Researcher: A tryptophan on a loop marks this site on a bacterial thioredoxin-like fold domain-containing protein. The target sequence is: MSKKVQLLVSQWCPTCPQAEQVWQRIAEETDAELEILDVAQRPGRDIIARLMIRSVPATVIDDRLTFVGVPDPKEALAAVQTADAHPQTA

The starting antibody Fv, with heavy (HC) and light (LC) chains each numbered sequentially, is: VH: EVQLVQSGAEVKKPGASVKVSCKASGYTFTDYIMHWVRQAPGQGLEWIGGIIPGIGYTFYRRKFQGRVTMTADTSTSTVYMELSSLRSEDTAVYYCARMEAITTNYLDYWGQGTLVTVSS VL: DVQVTQSPSSLSASVGDRVTITCRSSQSPPYPYIKIQVSWYLHKPGKAPQLLIYENSERASGVPDRFSGSGSGTDFTLTISSLQPEDFATYYCQQVYNNQLTFGQGTKVEIK

A model of the two together, with the target as the first chain:
């Protein structure tokens, strides 16, 4: 089952290009469905508000905030390949 | 109430530098990018660059790269723009203006402007 | 760099006239699903610029209903439905592209 990956970015974000490179590579190597969304526009703005995200880049996988900042490539790959992506604990 | 209060007018000779300040109040300073825009006599508005105050990251228009430096002091909620190697073409009114950092691409509040005159 | 071109550069009009100003971007955004957003500003001599319209068509707080924005793609329009005496000013469109903020060259609206 493919994962839906939404990478939230803005035009005033110094590290967003690096996060894009990580996720674009993963989308080439997996069946993950990558969508890059500008938070100044819908639907990115709606996701930011709904999940109360205060910084970019941010990665939402299957409607859950999964990474803040530029993810480690190995952790990002693991998040889309396993049925048991490491659950977020409090 | 949001306020952006700029330093006073400056008169400079060619080759000198000028440093203009912009003190912010009435909002969370680090939630906003501060931009600098100028208008030379008879000309339109021209973007110079901007700074993310919390981390000090800057964006400069290529035309000004190497001559402009922007800094921020979060303890005083003040942004500075320094322009070096001044030329007569740098004579202008310089404005600071803020942009909400994450979700917008427009300048909602502006400072009153600072006239910088470069004459020999 | 992106060029943002306004038309006309100036116009003469009377109170009560309908005024239309256009703004055209020379380039599309770097991402397929990011659309150009344009803002409009009013500027009078001796005063700071004032935001009128953001995100193509949204009026800023306190801006009268006679101001409206429209457009999509690379072509955008500011309309003043019935010009008032306080509307004689220079108008600027503005966009953001690739970490750069760009103004149009301005449109001066003068009393006829």
């Amino acid at each position: 089952m493919s994962k839906k990956v939404q990478l939230l970015v803005s035009q005033w974000c110094p590290t967003c290009p690096q996060a894009e490179q990580v996720w674009q590579r993963i989308a080439e190597e997996t069946d993950a469905e990558l969508e890059i969304l500008d938070v100044a526009q819908r639907p990115g703005r709606d996701i930011i508000a709904r999940l109360m995200i205060r910084s970019v880049p941010a990665t939402v996988i299957d409607d859950r905030l999964t990474f803040v900042g530029v993810p480690d490539p190995k952790e990002a790959l693991a998040a889309v390949q396993t049925a048991d992506a490491h659950p977020q604990t409090a | 109430e949001v306020q952006l209060v700029q330093s006073g007018a400056e008169v400079k000779k060619p080759g000198a530098s000028v440093k203009v300040s912009c003190k912010a109040s009435g909002y969370t300073f680090t939630d906003y990018i501060m931009h600098w825009v100028r208008q030379a006599p008879g000309q339109g508005l021209e973007w110079i660059g901007g700074i993310i105050p919390g981390i000090g990251y800057t964006f400069y228009r290529r035309k000004f790269q190497g001559r402009v430096t922007m800094t921020a002091d979060t303890s005083t909620s003040t942004v500075y723009m320094e322009l070096s190697s001044l030329r007569s073409e740098d004579t202008a009114v310089y404005y600071c203006a803020r942009m909400e950092a994450i979700t917008t691409n427009y300048l909602d509040y502006w400072g009153q402007g600072t006239l910088v005159t470069v004459s020999s | 760099d992106v060029q943002v071109t306004q038309s006309p550069s100036s116009l003469s009009a009377s109170v009560g006239d309908r005024v239309t100003i256009t703004c055209r971007s020379s380039q599309s955004p770097p991402y397929p699903y990011i659309k150009i957003q344009v803002s409009w500003y009013l500027h009078k001599p001796g005063k700071a610029p004032q935001l009128l319209i953001y995100e193509n068509s949204e009026r800023a707080s306190g801006v009268p209903d006679r101001f409206s924005g429209s457009g999509s793609g690379t072509d955008f329009t500011l309309t003043i439905s019935s010009l008032q005496p306080e509307d004689f000013a220079t108008y600027y469109c503005q966009q953001v592209y690739n970490n750069q903020l760009t103004f149009g060259q301005g449109t001066k609206v003068e009393i006829k």

How do they meet?

Modeller: That tryptophan, target Trp12, lies among side chains from both antibody chains. The structures and binding outcomes here all come from computation, not measurement.

Researcher: What happens with methionine in place of HC Ala101, histidine in place of LC Val96 and methionine in place of LC Leu101?

Modeller: Computed binding goes down. In CDR-L3, His96 keeps valine's contact with target Gln11 but loses Trp12, which LC Met101 still touches. HC Met101 finds no stable partner where alanine grazed the target. No single change can be blamed.

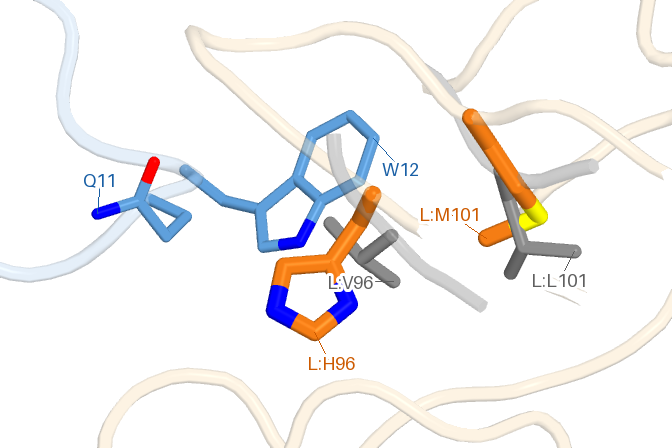
Histidine in place of LC Val96 and methionine in place of LC Leu101 near target Gln11 and Trp12, with old side chains gray, new ones orange and target residues blue. Each close-up shows one of several predicted models, with close polar atoms joined by dashes; the text goes by what most predictions agree on, which may be fewer bonds.

Researcher: And tyrosine in place of LC Val96, alone?

Modeller: It is predicted to weaken binding greatly. Tyrosine gains hydrogen bonds to target Asp38 and Gln41 but gives up Trp12, and contacts elsewhere with target Trp12, Pro14 and Ala40 disappear. The larger ring probably shifts the surrounding interface.

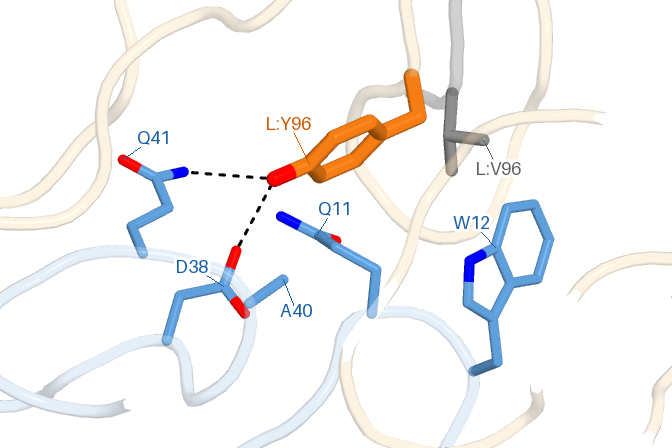
Tyrosine in place of LC Val96, with target Gln11, Trp12, Asp38 and Gln41.

Researcher: What about serine in place of LC Tyr31?

Modeller: Computed binding falls. This CDR-L1 tyrosine rests against target Glu20 and hydrogen-bonds to it, whereas serine seems too short to reach. A new bond from LC Tyr33 to target Glu35 does not compensate.

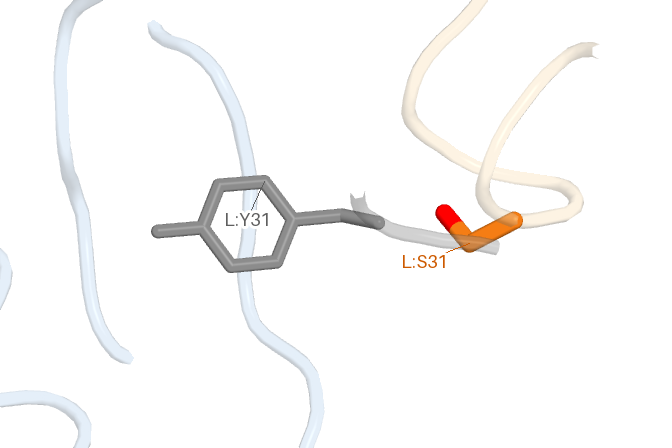
Serine in place of LC Tyr31, with the old binder overlaid on the new pose and no target residue close enough to draw.

Researcher: Histidine in place of LC Asn99?

Modeller: Predicted binding holds about level, so the change is not kept. Asparagine only brushes target Gln11 and Trp12, while histidine lies against Gln11 and hydrogen-bonds to its backbone. HC Phe59 loses target Pro14, perhaps offsetting that gain.

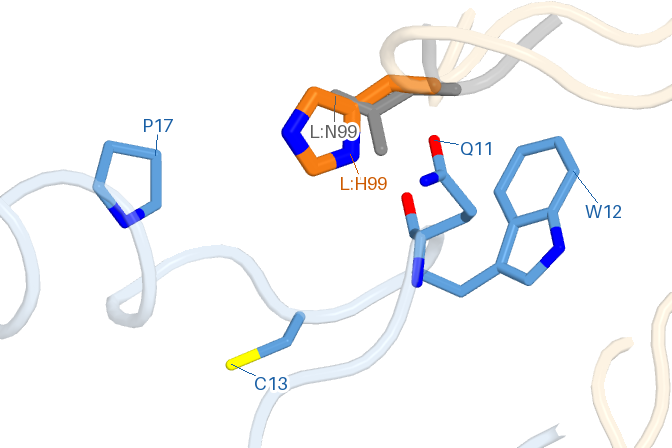
Histidine in place of LC Asn99, with target Gln11, Trp12, Cys13 and Pro17.

Researcher: How does a mutant with tyrosine in place of HC His35 and isoleucine in place of HC Thr104 fare?

Modeller: Computed binding drops sharply. Beforehand, His35 in CDR-H1 presses against target Trp12, and Thr104 in CDR-H3 skims Trp12 and Ala40. The mutant cannot be placed reliably, so crowding around the tryptophan is only a guess.

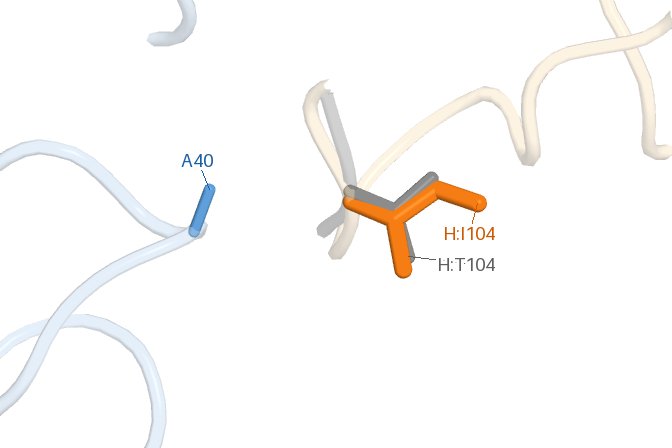
Isoleucine in place of HC Thr104, with target Ala40.

Researcher: And leucine in place of LC Asn98?

Modeller: That leaves computed binding about the same. Both residues make a backbone hydrogen bond with target Gln11, which apparently does not need asparagine's side chain.

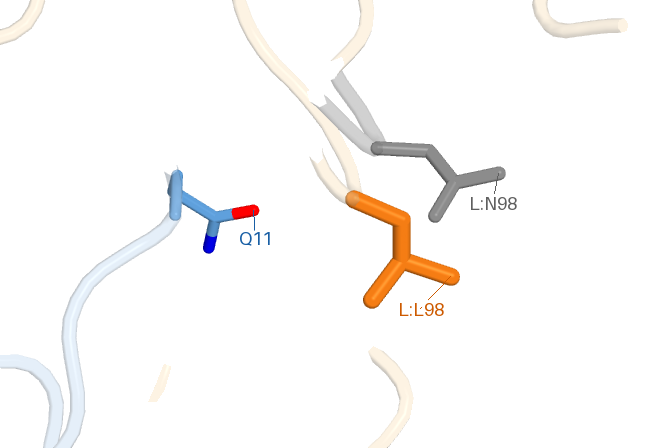
Leucine in place of LC Asn98, with target Gln11.

Researcher: What of isoleucine in place of HC Thr103 with leucine in place of HC Asn105?

Modeller: The pair is predicted to weaken binding severely. In the original CDR-H3, Thr103 makes a backbone hydrogen bond with target Arg45, and Asn105 bonds to target Trp12. The loop may need some of this polarity, but the mutant has no trustworthy pose to explain the loss.

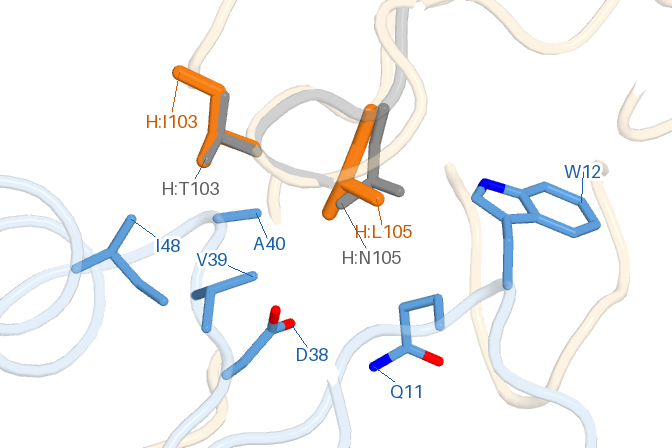
Isoleucine in place of HC Thr103 and leucine in place of HC Asn105, with target Trp12, Asp38, Val39 and Ala40.

Researcher: Threonine in place of HC Phe59?

Modeller: Computed binding hardly moves, and the start remains the best design so far. This CDR-H2 position keeps target Trp12 but releases Pro14. Among other shifts, HC Ile52 gains Trp12 while HC Trp47 and Asn105 lose their contacts with it, suggesting some give in the tryptophan's surroundings.

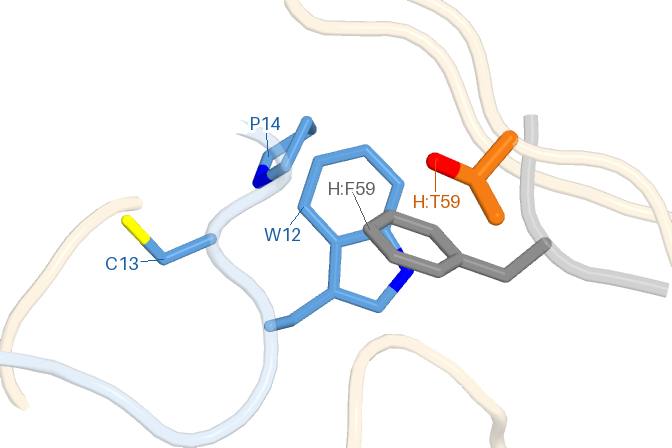
Threonine in place of HC Phe59, with target Trp12, Cys13 and Pro14.

Researcher: What about isoleucine in place of LC Asn98 with histidine in place of LC Asn99?

Modeller: Computed binding goes up, making this the best design so far. Ile98 retains the backbone bond with target Gln11. His99, unlike the loosely touching asparagine, lies against target Trp12, pairs backbone to backbone with Gln11 and hydrogen-bonds to the Cys13 backbone, although HC Phe59 loses target Pro14. Histidine alone made little difference, so its branched neighbour may help position it.

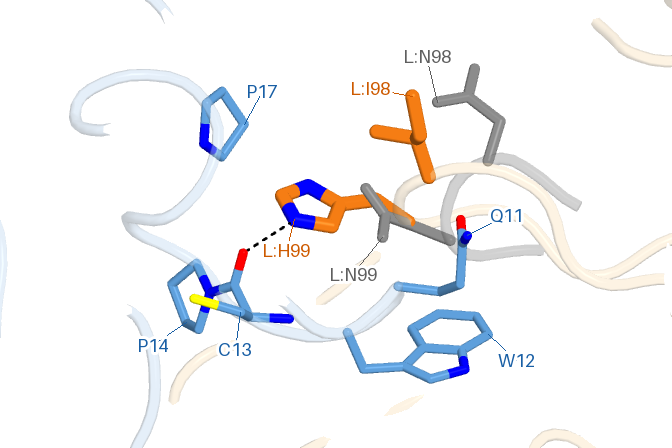
Isoleucine in place of LC Asn98 and histidine in place of LC Asn99, with target Gln11, Trp12 and Cys13.

Researcher: On that design, what follows from histidine in place of HC Asn105, arginine in place of LC Tyr33 and tyrosine in place of LC Val96?

Modeller: Together they are predicted to weaken binding. Arg33 keeps tyrosine's contacts with target Glu35 and Leu37, adding Pro43 and a salt bridge to Glu35. But His105 trades target Trp12 for Asp38 and Ala40, Tyr96 again loses Trp12, and LC Gln37 loses its bond to target Ala40. Those losses plausibly outweigh the gains.

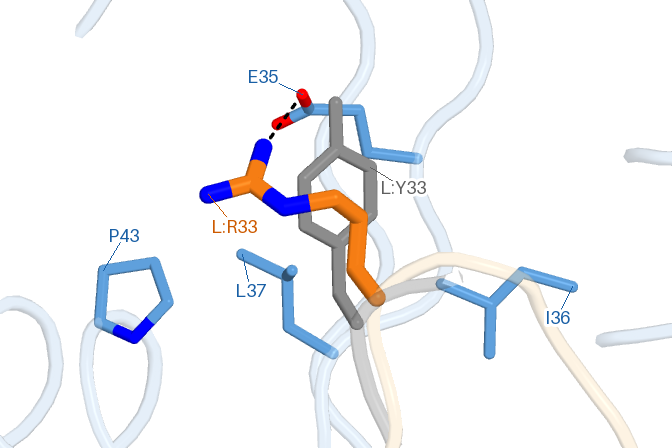
Arginine in place of LC Tyr33, with target Glu35, Ile36, Leu37 and Pro43.

Researcher: And leucine in place of HC Ile102?

Modeller: This change is predicted to strengthen binding and is carried forward. Isoleucine only grazes the target in the best design so far, whereas leucine settles against target Arg54, Ser55 and Val56, and HC Thr103 gains target Val39. The side chains are equal in size, so the position of the branch probably improves the fit.

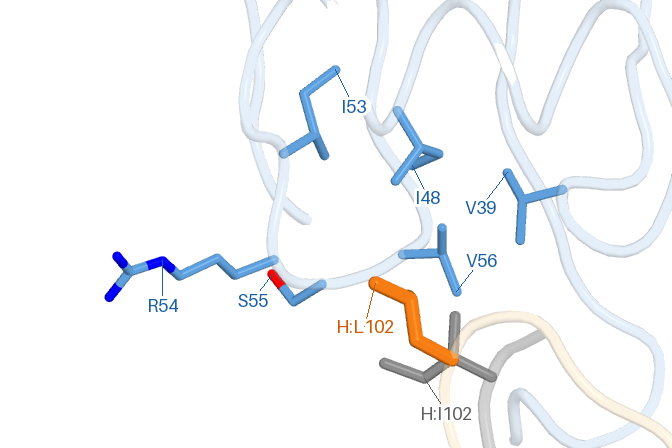
Leucine in place of HC Ile102, with target Val39, Arg54, Ser55 and Val56.

Researcher: Threonine in place of LC Gln100?

Modeller: Computed binding is essentially unchanged, and glutamine stays. Either residue makes only glancing contact with target Trp12.

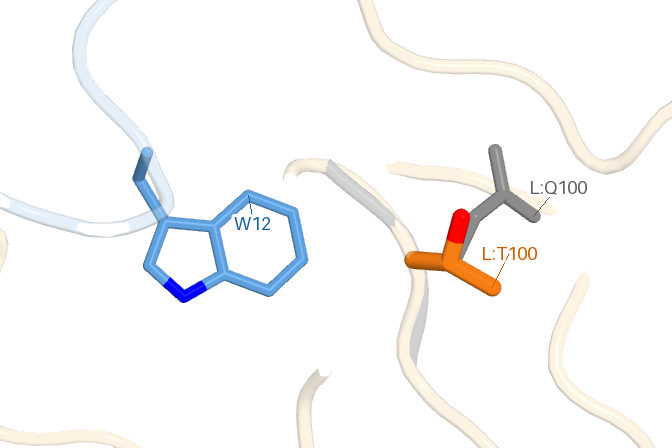
Threonine in place of LC Gln100, with target Trp12.

Researcher: How about aspartate in place of LC Leu101?

Modeller: Computed binding goes down. Aspartate still touches target Trp12, but a charged group likely suits that aromatic ring less well than leucine does. CDR-L1 also rearranges: LC Tyr31 takes over target Glu20 and Ile36 from LC Tyr33, and LC Ile34 loses target Gln11.

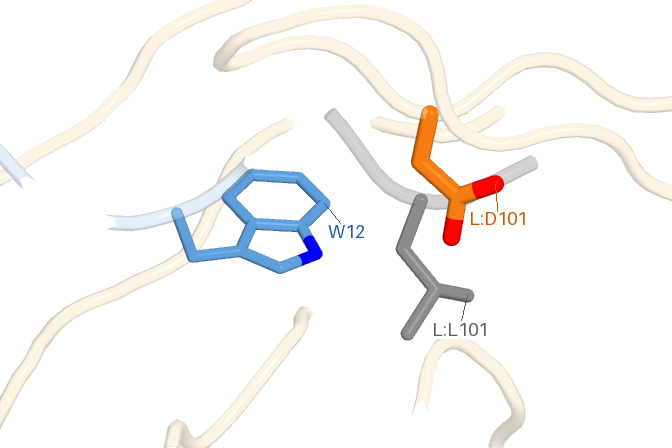
Aspartate in place of LC Leu101, with target Trp12.

Researcher: And isoleucine in place of HC Thr103 with threonine in place of LC Gln100?

Modeller: Weaker binding is predicted. Ile103 preserves the backbone bond with target Arg45 but loses threonine's packing against Val39, while LC position 100 still just brushes target Trp12. Since the LC change alone was neutral, isoleucine is the likelier cause.

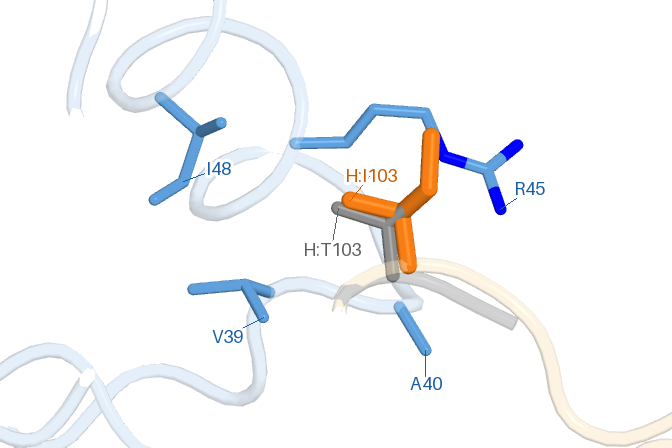
Isoleucine in place of HC Thr103, with target Val39, Ala40, Arg45 and Ile48.

Researcher: What happens with valine in place of HC Pro53, lysine in place of LC Tyr31 and threonine in place of LC Gln100?

Modeller: Computed binding goes up, and all three are kept. Tyr31 by now scarcely reaches target Glu20, whereas lysine forms a salt bridge with it, and LC Tyr33 also closes against Glu20. HC position 53 has no lasting contact before or after, and LC position 100 stays marginal. Charge pairing is a plausible explanation, but no mutant isolates it.

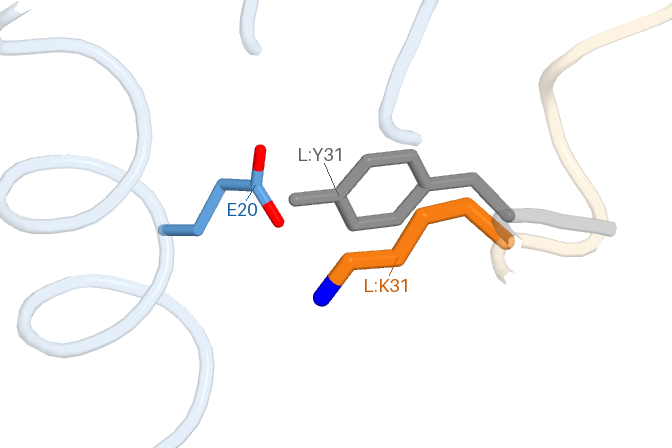
Lysine in place of LC Tyr31, with target Glu20.

Researcher: Which design is best overall?

Modeller: That mutant, with predicted binding far stronger than the start. It carries HC Val53 and Leu102, and LC Lys31, Ile98, His99 and Thr100: VH: EVQLVQSGAEVKKPGASVKVSCKASGYTFTDYIMHWVRQAPGQGLEWIGGIIVGIGYTFYRRKFQGRVTMTADTSTSTVYMELSSLRSEDTAVYYCARMEALTTNYLDYWGQGTLVTVSS VL: DVQVTQSPSSLSASVGDRVTITCRSSQSPPKPYIKIQVSWYLHKPGKAPQLLIYENSERASGVPDRFSGSGSGTDFTLTISSLQPEDFATYYCQQVYIHTLTFGQGTKVEIK

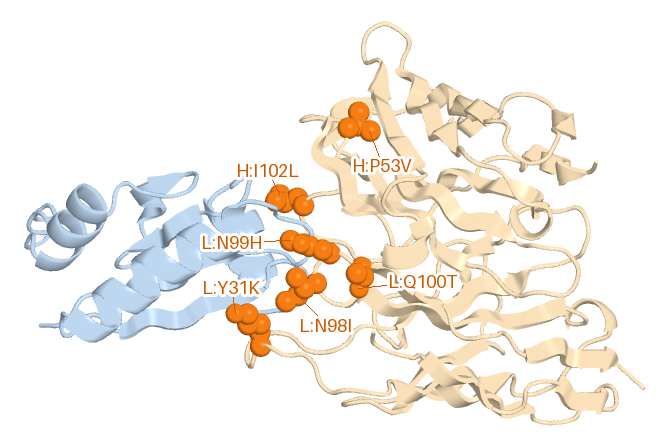
The whole final complex, with the target pale blue, the binder pale orange and side chains that differ from the start as orange spheres.

Researcher: So what does this target want from a binder?

Modeller: The predictions favor a snug, largely hydrophobic enclosure for target Trp12, built from HC Ile33, His35, Trp47, Phe59 and Met99 with a compact LC Val96 and a nonpolar LC Leu101. HC Asn105 supplies a hydrogen bond, and LC His99, paired with Ile98, grips the neighbouring target backbone.

Around that core, they favor leucine at HC 102 against the target's Arg54 to Val56 loop and threonine at HC 103 beside target Val39. Opposite charges meet where LC Lys31 faces target Glu20 and LC Glu55 faces target Arg45, while LC Lys35 and Gln37 hydrogen-bond to target Gln41 and Ala40 respectively.

They disfavor a bulky ring at LC 96, aspartate at LC 101, serine at LC 31 and probably isoleucine at HC 103. The combined changes involving HC 35, 104 or 105 also fare poorly, and new polar contacts do not appear to repay a looser hold on target Trp12.